The target is a DUF6455 family protein from Rhodobacterales, and the sequence used here may be just one domain of it.

Target sequence: MSSNILHLGDPVTHFWMTRAVARIMGVNLSDAMAEGALSAKAYSDMVTTCRKCPLVAECQHWLATEAVPQNAAFEGCPNRCTLERLQ

Starting nanobody (VHH) sequence: EVQLVESGGGLVQPGGSLRLSCAASDYTLSNYIIGWYRQAPGKGREFVAAIDSDGLTLYADSVKGRFTISRDNSKNTVYLQMNSLRAEDTAVYYCAALSEIRGPDPYWGQGTQVTVSS

Folding the sequences together gives this model.
């Protein structure tokens, strides 16, 4: 017997990755929520989207090697469109 | 360096409640993502609940409706309120803290034992 097997990424890791990608793109998600540009539900959906991402290792490598914030999306980030709208 | 201390574990009867705490003595946790994980004997570590720096929460399906994660930044503490406890909740519970600034490696506490038994 198995529980529902959804292979979502670790929630804590993906909370971090979501906010880190945003920060590199010049987006502060806390400010966006305080200003009303991003709802709590939309933020939760972004984290879930990040947890489903097949490019975790690539994203983590990109985050580790970026020394300077850029306004460019991480190539392949499933939250790219949402993050670009918040720029 | 973050040093995390879990507390509040103990022995409780089925249907009972406990509140776990995760605190740091040397660092402010307000910009940390905090997760609770548990490990029962002979099993791998299992995600339980998480809260980010803005208070957004996620729960494992097995605990939804019974457990509530919260944070009190004035006390530099994250809580896991556990209600309607069952025998299968028996485990060592760990908190993990992940800094938004320092990178992806979490800091782990030492664990606190929760035992649900009649």

Residues are numbered sequentially along each chain, not by an antibody scheme. The site is mostly helical. On the target, P11, V12, F15 and W16 form a hydrophobic patch, with D10, T13, R19 and R23 nearby and further surface running from S30 to V47. All structures and effects on binding described here are computed, not measured in a laboratory. Each variant is made from the best design so far and compared with it, and every substitution is in the binder.

The binder's E100, in CDR3, forms a salt bridge with the target's R19 and a backbone hydrogen bond to R23. What does E100L do?

Predicted affinity is about unchanged, and the substitution is not kept. Leucine only grazes the target's W16 and R23. The lost salt bridge may be worth little, as is common for ion pairs exposed to water.

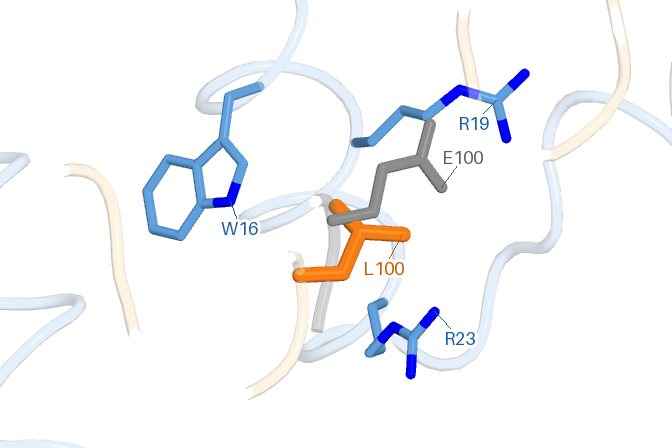
E100L is shown with the target's W16, R19 and R23, with the old side chain gray, the new one orange and target residues blue. Here and below, any dashes link polar atoms that lie close in one sampled model; the discussion ignores those that don't recur across predictions.

In CDR2, D54 pairs with the target's R19 and hydrogen-bonds to S30. How does the longer acid of D54E fare?

Predicted binding holds level, so aspartate stays. Glutamate keeps the S30 contacts but loses the salt bridge, which suggests that this ion pair also adds little.

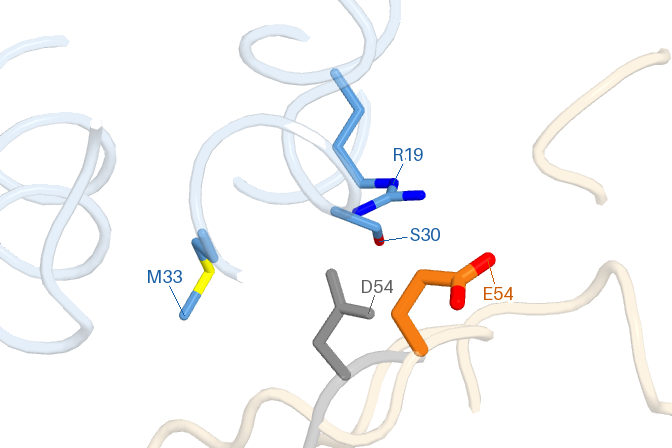
D54E is shown with the target's R19, S30 and M33.

I33, in CDR1, rests against the target's V12, F15 and W16. What follows from I33S?

Predicted affinity falls, and the variant is dropped. The complex cannot be modelled with confidence, so its contacts are unknown. A small polar serine probably leaves the hydrophobic patch poorly covered.

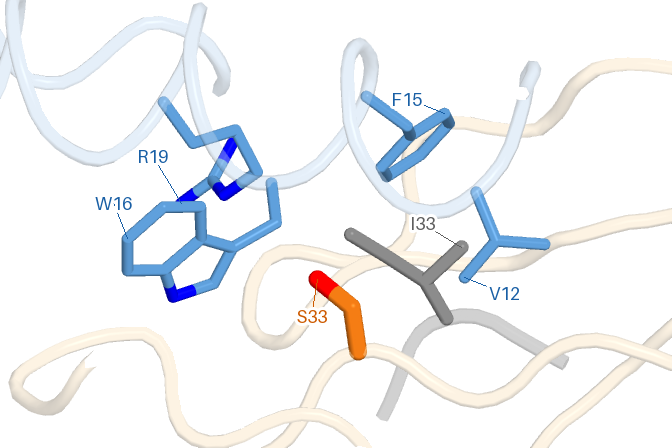
I33S is shown with the target's V12, F15, W16 and R19.

What if I33F puts an aromatic ring in place of the isoleucine that touches those same three target residues?

This is also predicted to weaken binding and is set aside, again without a reliable model of the complex. With both serine and phenylalanine doing worse, the position seems to need isoleucine's size and shape as well as its hydrophobicity.

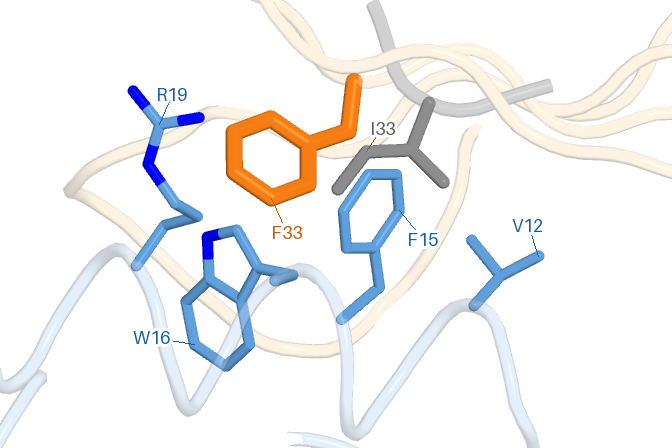
I33F is shown with the target's V12, F15, W16 and R19.

D52, in CDR2, lies against the target's F15 and hydrogen-bonds to Y43. What is the effect of D52Y?

The predicted loss is large, and D52 remains. No trustworthy binding arrangement emerges. Tyrosine may be too bulky for the space beside the two target rings, and it may not reproduce aspartate's hydrogen bond.

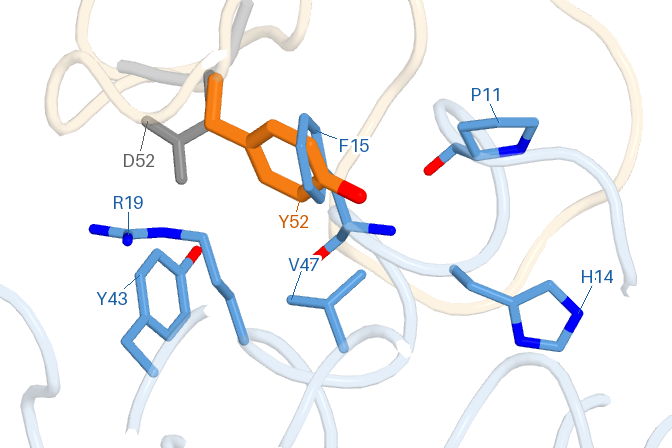
The D52Y variant is laid onto the earlier design's pose, with target residues including F15, R19 and Y43.

P106, in CDR3, makes no consistent contact with the target. What happens with P106K?

Predicted affinity rises, and this variant becomes the best design so far. Lysine forms a salt bridge with the target's D10, lies along V12 and hydrogen-bonds to T13, although the binder's S99 loses its backbone hydrogen bond to W16. Lysine probably suits this spot because its hydrocarbon stem can cover the valine while its charged tip reaches polar partners.

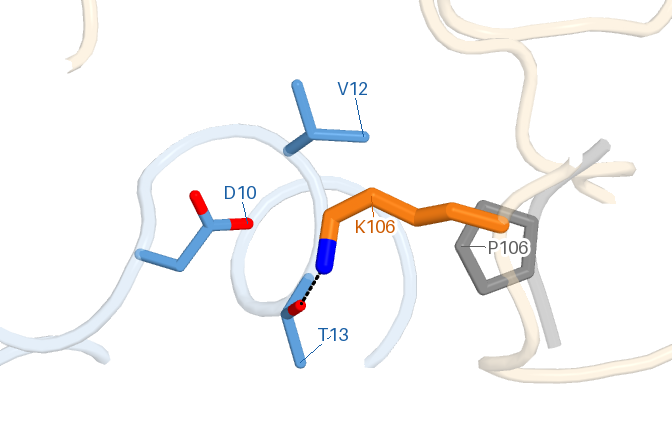
P106K is shown with the target's D10, V12 and T13.

I34, in CDR1, has no lasting target contact, while L56, in CDR2, touches the target's F15 and Y43. How do I34V and L56I do together?

The pair is predicted to strengthen binding, and both are carried forward. V34 just brushes the target's V12, while I56 keeps F15 and Y43 and adds M33. Isoleucine's branching may fit this nonpolar surface better, but neither substitution is tested alone, so neither can take the credit.

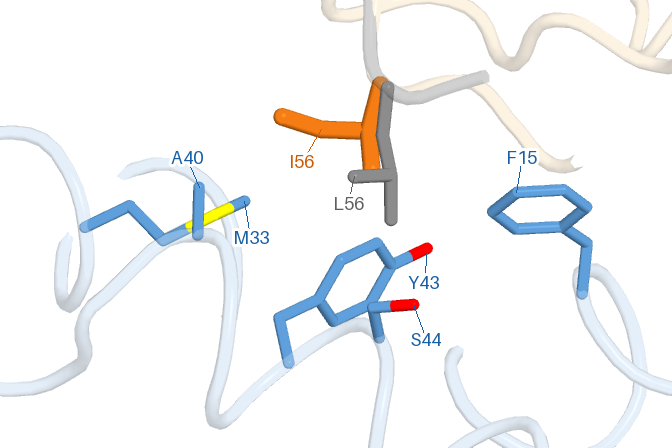
L56I is shown with the target's F15, M33, A40, Y43 and S44.

I33 covers the target's V12, F15 and W16, and L98, in CDR3, shares V12 and W16. What comes of combining I33M with L98W?

Predicted affinity falls sharply, and neither is kept. The model cannot place the binder confidently. Reshaping two side chains on one patch may spoil a close fit, though their separate effects are unknown.

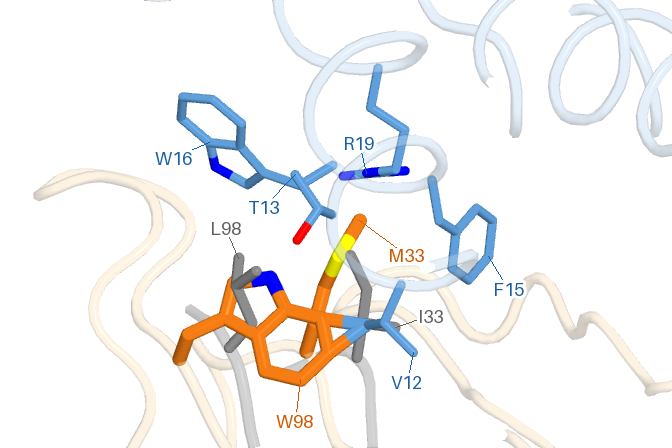
I33M and L98W are shown with the target's V12, T13, F15, W16 and R19.

S99, in CDR3, now only skims the target's W16. What does S99D change?

It brings a predicted gain and joins the best design so far. Aspartate touches W16 just as lightly, so the contacts do not explain the result.

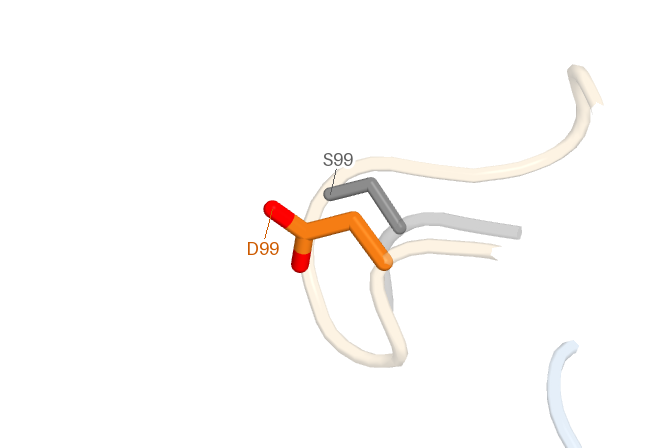
S99D is shown, with no target residue close enough to be drawn.

D54 still pairs with the target's R19 and hydrogen-bonds to S30, and it now touches M33 too. What is the result of D54Y?

Predicted binding strengthens, and tyrosine is carried forward. It gives up the salt bridge and the S30 hydrogen bond, but sits against the target's S30 and M33 and hydrogen-bonds to the backbone of A34. As D54E suggested, the ion pair seems dispensable. The gain plausibly comes from a broad ring and a hydroxyl that reaches farther.

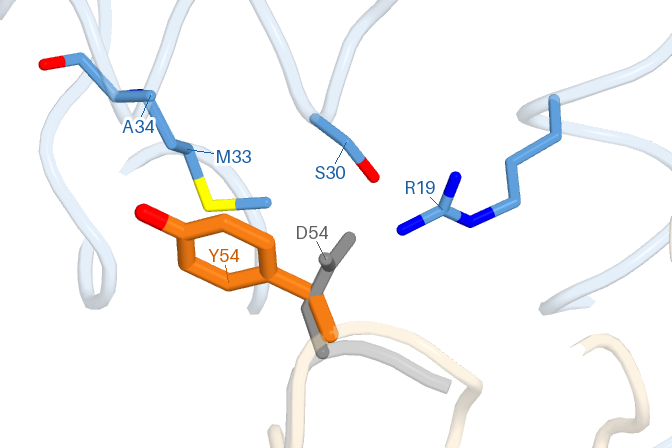
D54Y is shown with the target's R19, S30, M33 and A34.

G35, in CDR1, makes only glancing contact with the target's V12. How does G35T fare?

A large predicted loss rules it out. Threonine does press against V12, and the binder picks up contacts with the target's R19 and S44. However, three others disappear: binder Y37 with target D10, binder D52 with target Y43, and binder Y54 with target M33. The added bulk probably nudges the whole binder out of position.

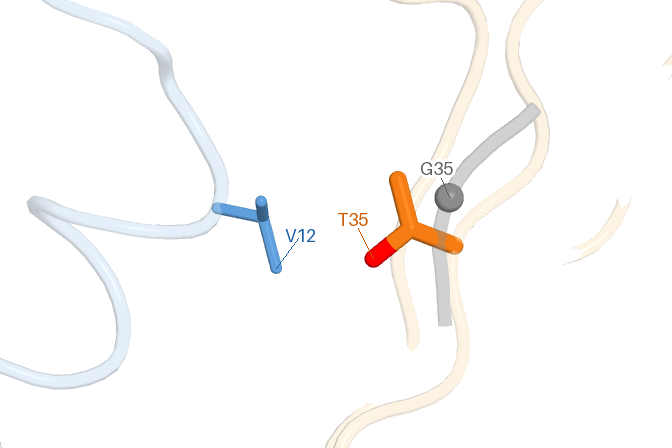
G35T is shown with the target's V12.

I101, in CDR3, lies against the target's R23 and forms a backbone hydrogen bond with it, while I33 still covers V12, F15 and W16. What happens with I33F and I101L together?

Predicted affinity drops steeply, and both are discarded. F33 trades the target's V12 for R19, and L101 loses the hydrogen bond and scarcely reaches R23 or W16. Elsewhere, the binder's S53 gains a hydrogen bond to R19, but I56 leaves F15 and E100 no longer rests on R19. I33F was unfavorable alone in an earlier design and probably contributes, but the share due to I101L is unknown.

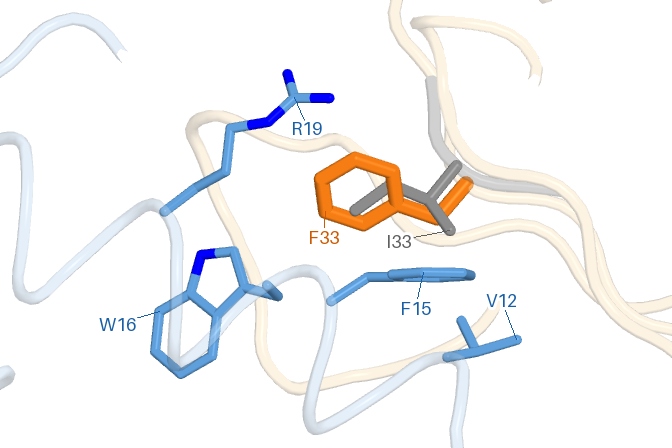
I33F is shown with the target's V12, F15, W16 and R19.

G103, in CDR3, lightly touches the target's W16. What does G103S do?

It is predicted to weaken binding greatly, so glycine stays. Serine touches W16 just as faintly, and the binder's D99 even gains a backbone hydrogen bond to it. These contacts do not account for the loss. The loop may need a backbone shape that glycine adopts most easily.

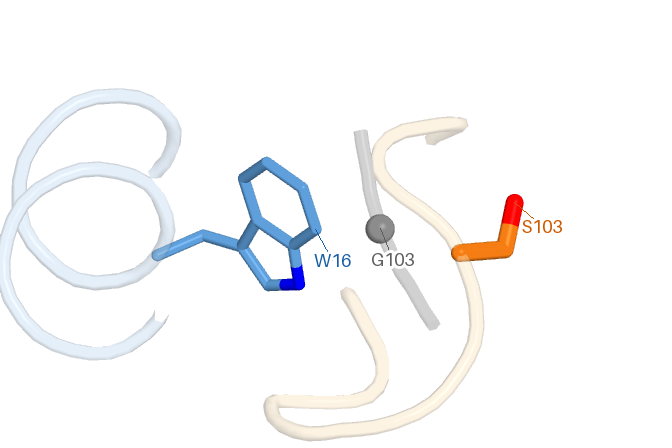
G103S is shown with the target's W16.

S53, in CDR2, only just reaches the target's R19. What is the effect of S53E?

Predicted affinity falls a long way, and the variant is rejected. Glutamate forms a salt bridge with R19, and the binder's Y54 also moves against that arginine. But Y54 loses the target's M33 and A34, and the binder's D52 no longer nestles against Y43. The new ion pair seems to pull CDR2 away from more valuable contacts.

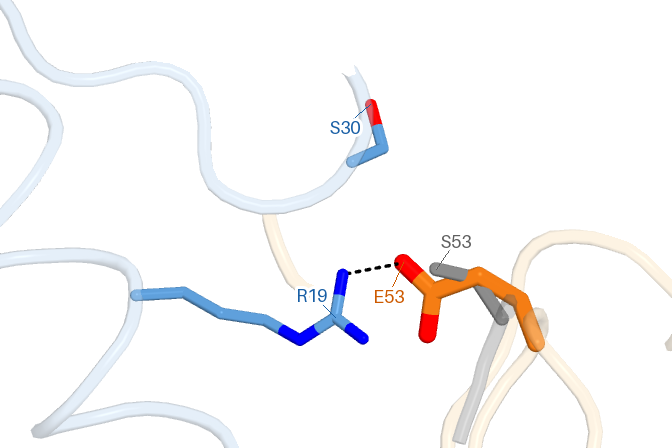
S53E is shown with the target's R19 and S30.

I101 holds the target's R23, and P104, also in CDR3, rests on W16. How do I101L and P104V fare as a pair?

They give a large predicted loss and are not kept. L101 still lies against R23 but lacks the backbone hydrogen bond, and V104 makes no stable target contact. The loop may have changed shape, though the loss cannot be assigned to either substitution.

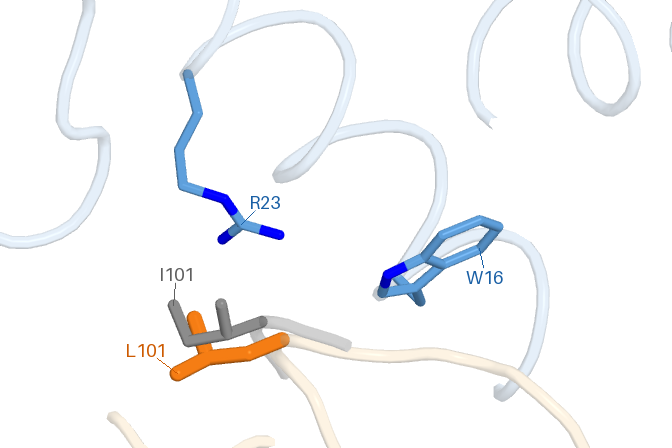
I101L is shown with the target's W16 and R23.

What happens when P104K alone replaces the proline that rests on the target's W16?

Predicted affinity stays about the same, and proline is retained. Lysine makes no regular contact with the target, so the proline's contact with W16 appears to be expendable.

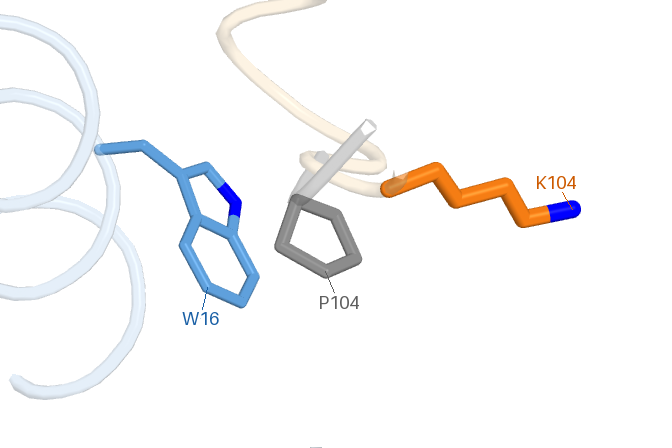
P104K is shown with the target's W16.

And what does I101Y do to the residue that lies against the target's R23 and shares a backbone hydrogen bond with it?

There is no clear change in predicted binding, so isoleucine stays. Tyrosine keeps the side-chain contact with R23 without the hydrogen bond. Losing that bond is therefore unlikely to be the whole explanation for the two poor results involving I101L.

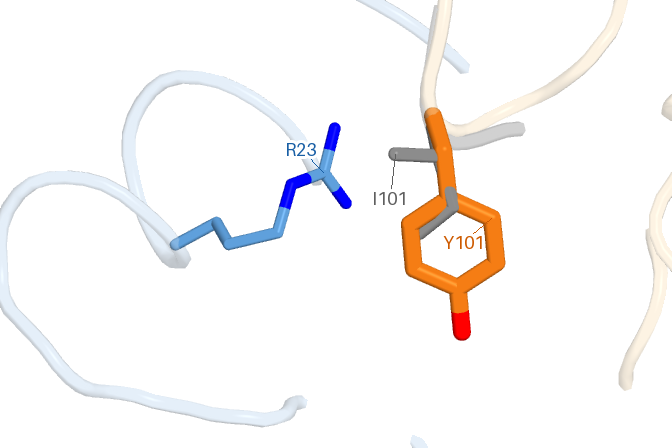
I101Y is shown with the target's R23.

What follows when G103D puts an acid in place of the glycine that grazes the target's W16?

Predicted binding weakens markedly, and the substitution is dropped. Aspartate has no persistent target contact. In CDR2, D52 stops resting against the target's Y43, and Y54 loses its hydrogen bond to A34. Since serine also does badly here, a need for glycine in the loop is likelier than a problem with charge alone.

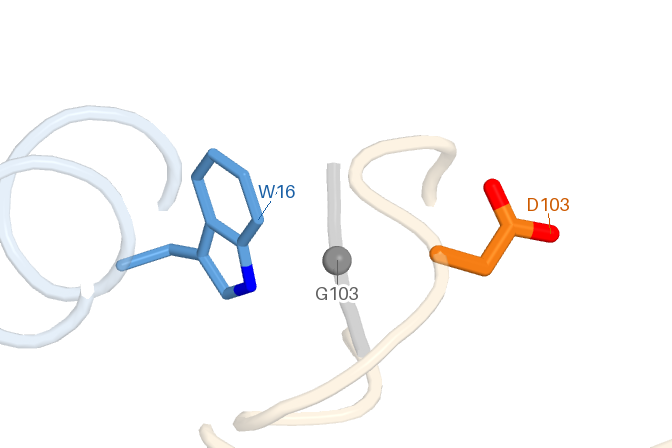
G103D is shown with the target's W16.

The best design overall is the one reached with D54Y. It carries I34V, D54Y, L56I, S99D and P106K, its predicted affinity is far above that of the starting design, and its interface is modelled with confidence.

Final sequence: EVQLVESGGGLVQPGGSLRLSCAASDYTLSNYIVGWYRQAPGKGREFVAAIDSYGITLYADSVKGRFTISRDNSKNTVYLQMNSLRAEDTAVYYCAALDEIRGPDKYWGQGTQVTVSS

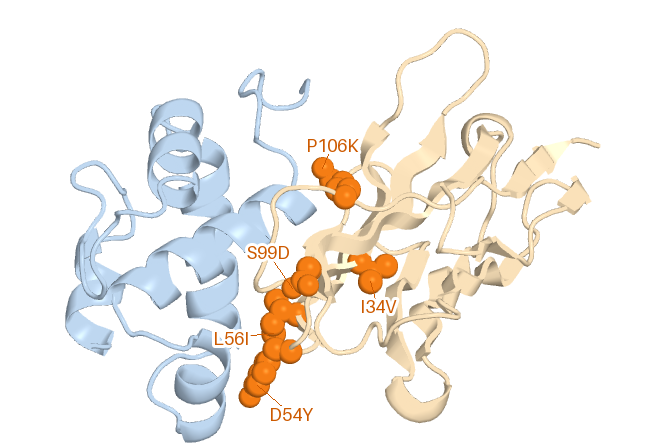
The whole final complex is shown with the target pale blue, the binder pale orange and the side chains that differ from the start as orange spheres.

For this target, the predictions favor close hydrophobic cover of V12, F15 and W16. The binder's I33 and L98 provide much of it, with A50, I56 and L58 also on F15 and the framework residues Y37 and F47 at the target's D10 and P11. Around that core, they favor lysine at binder position 106 for the target's D10, V12 and T13, and tyrosine at 54 for S30, M33 and A34. Aspartate is preferred to tyrosine at 52, beside the target's Y43. Aspartate at 99 and the V34 and I56 pair are also favored, for less certain reasons.

Binder positions 100, 101 and 104 each tolerate the one single substitution tried. The predictions argue against replacing I33, against adding side chains at G35 or G103, and against the combinations containing L98W or I101L. They also give no reason to chase salt bridges with the target's R19: removing one costs little, and adding one at binder position 53 comes with a large predicted loss.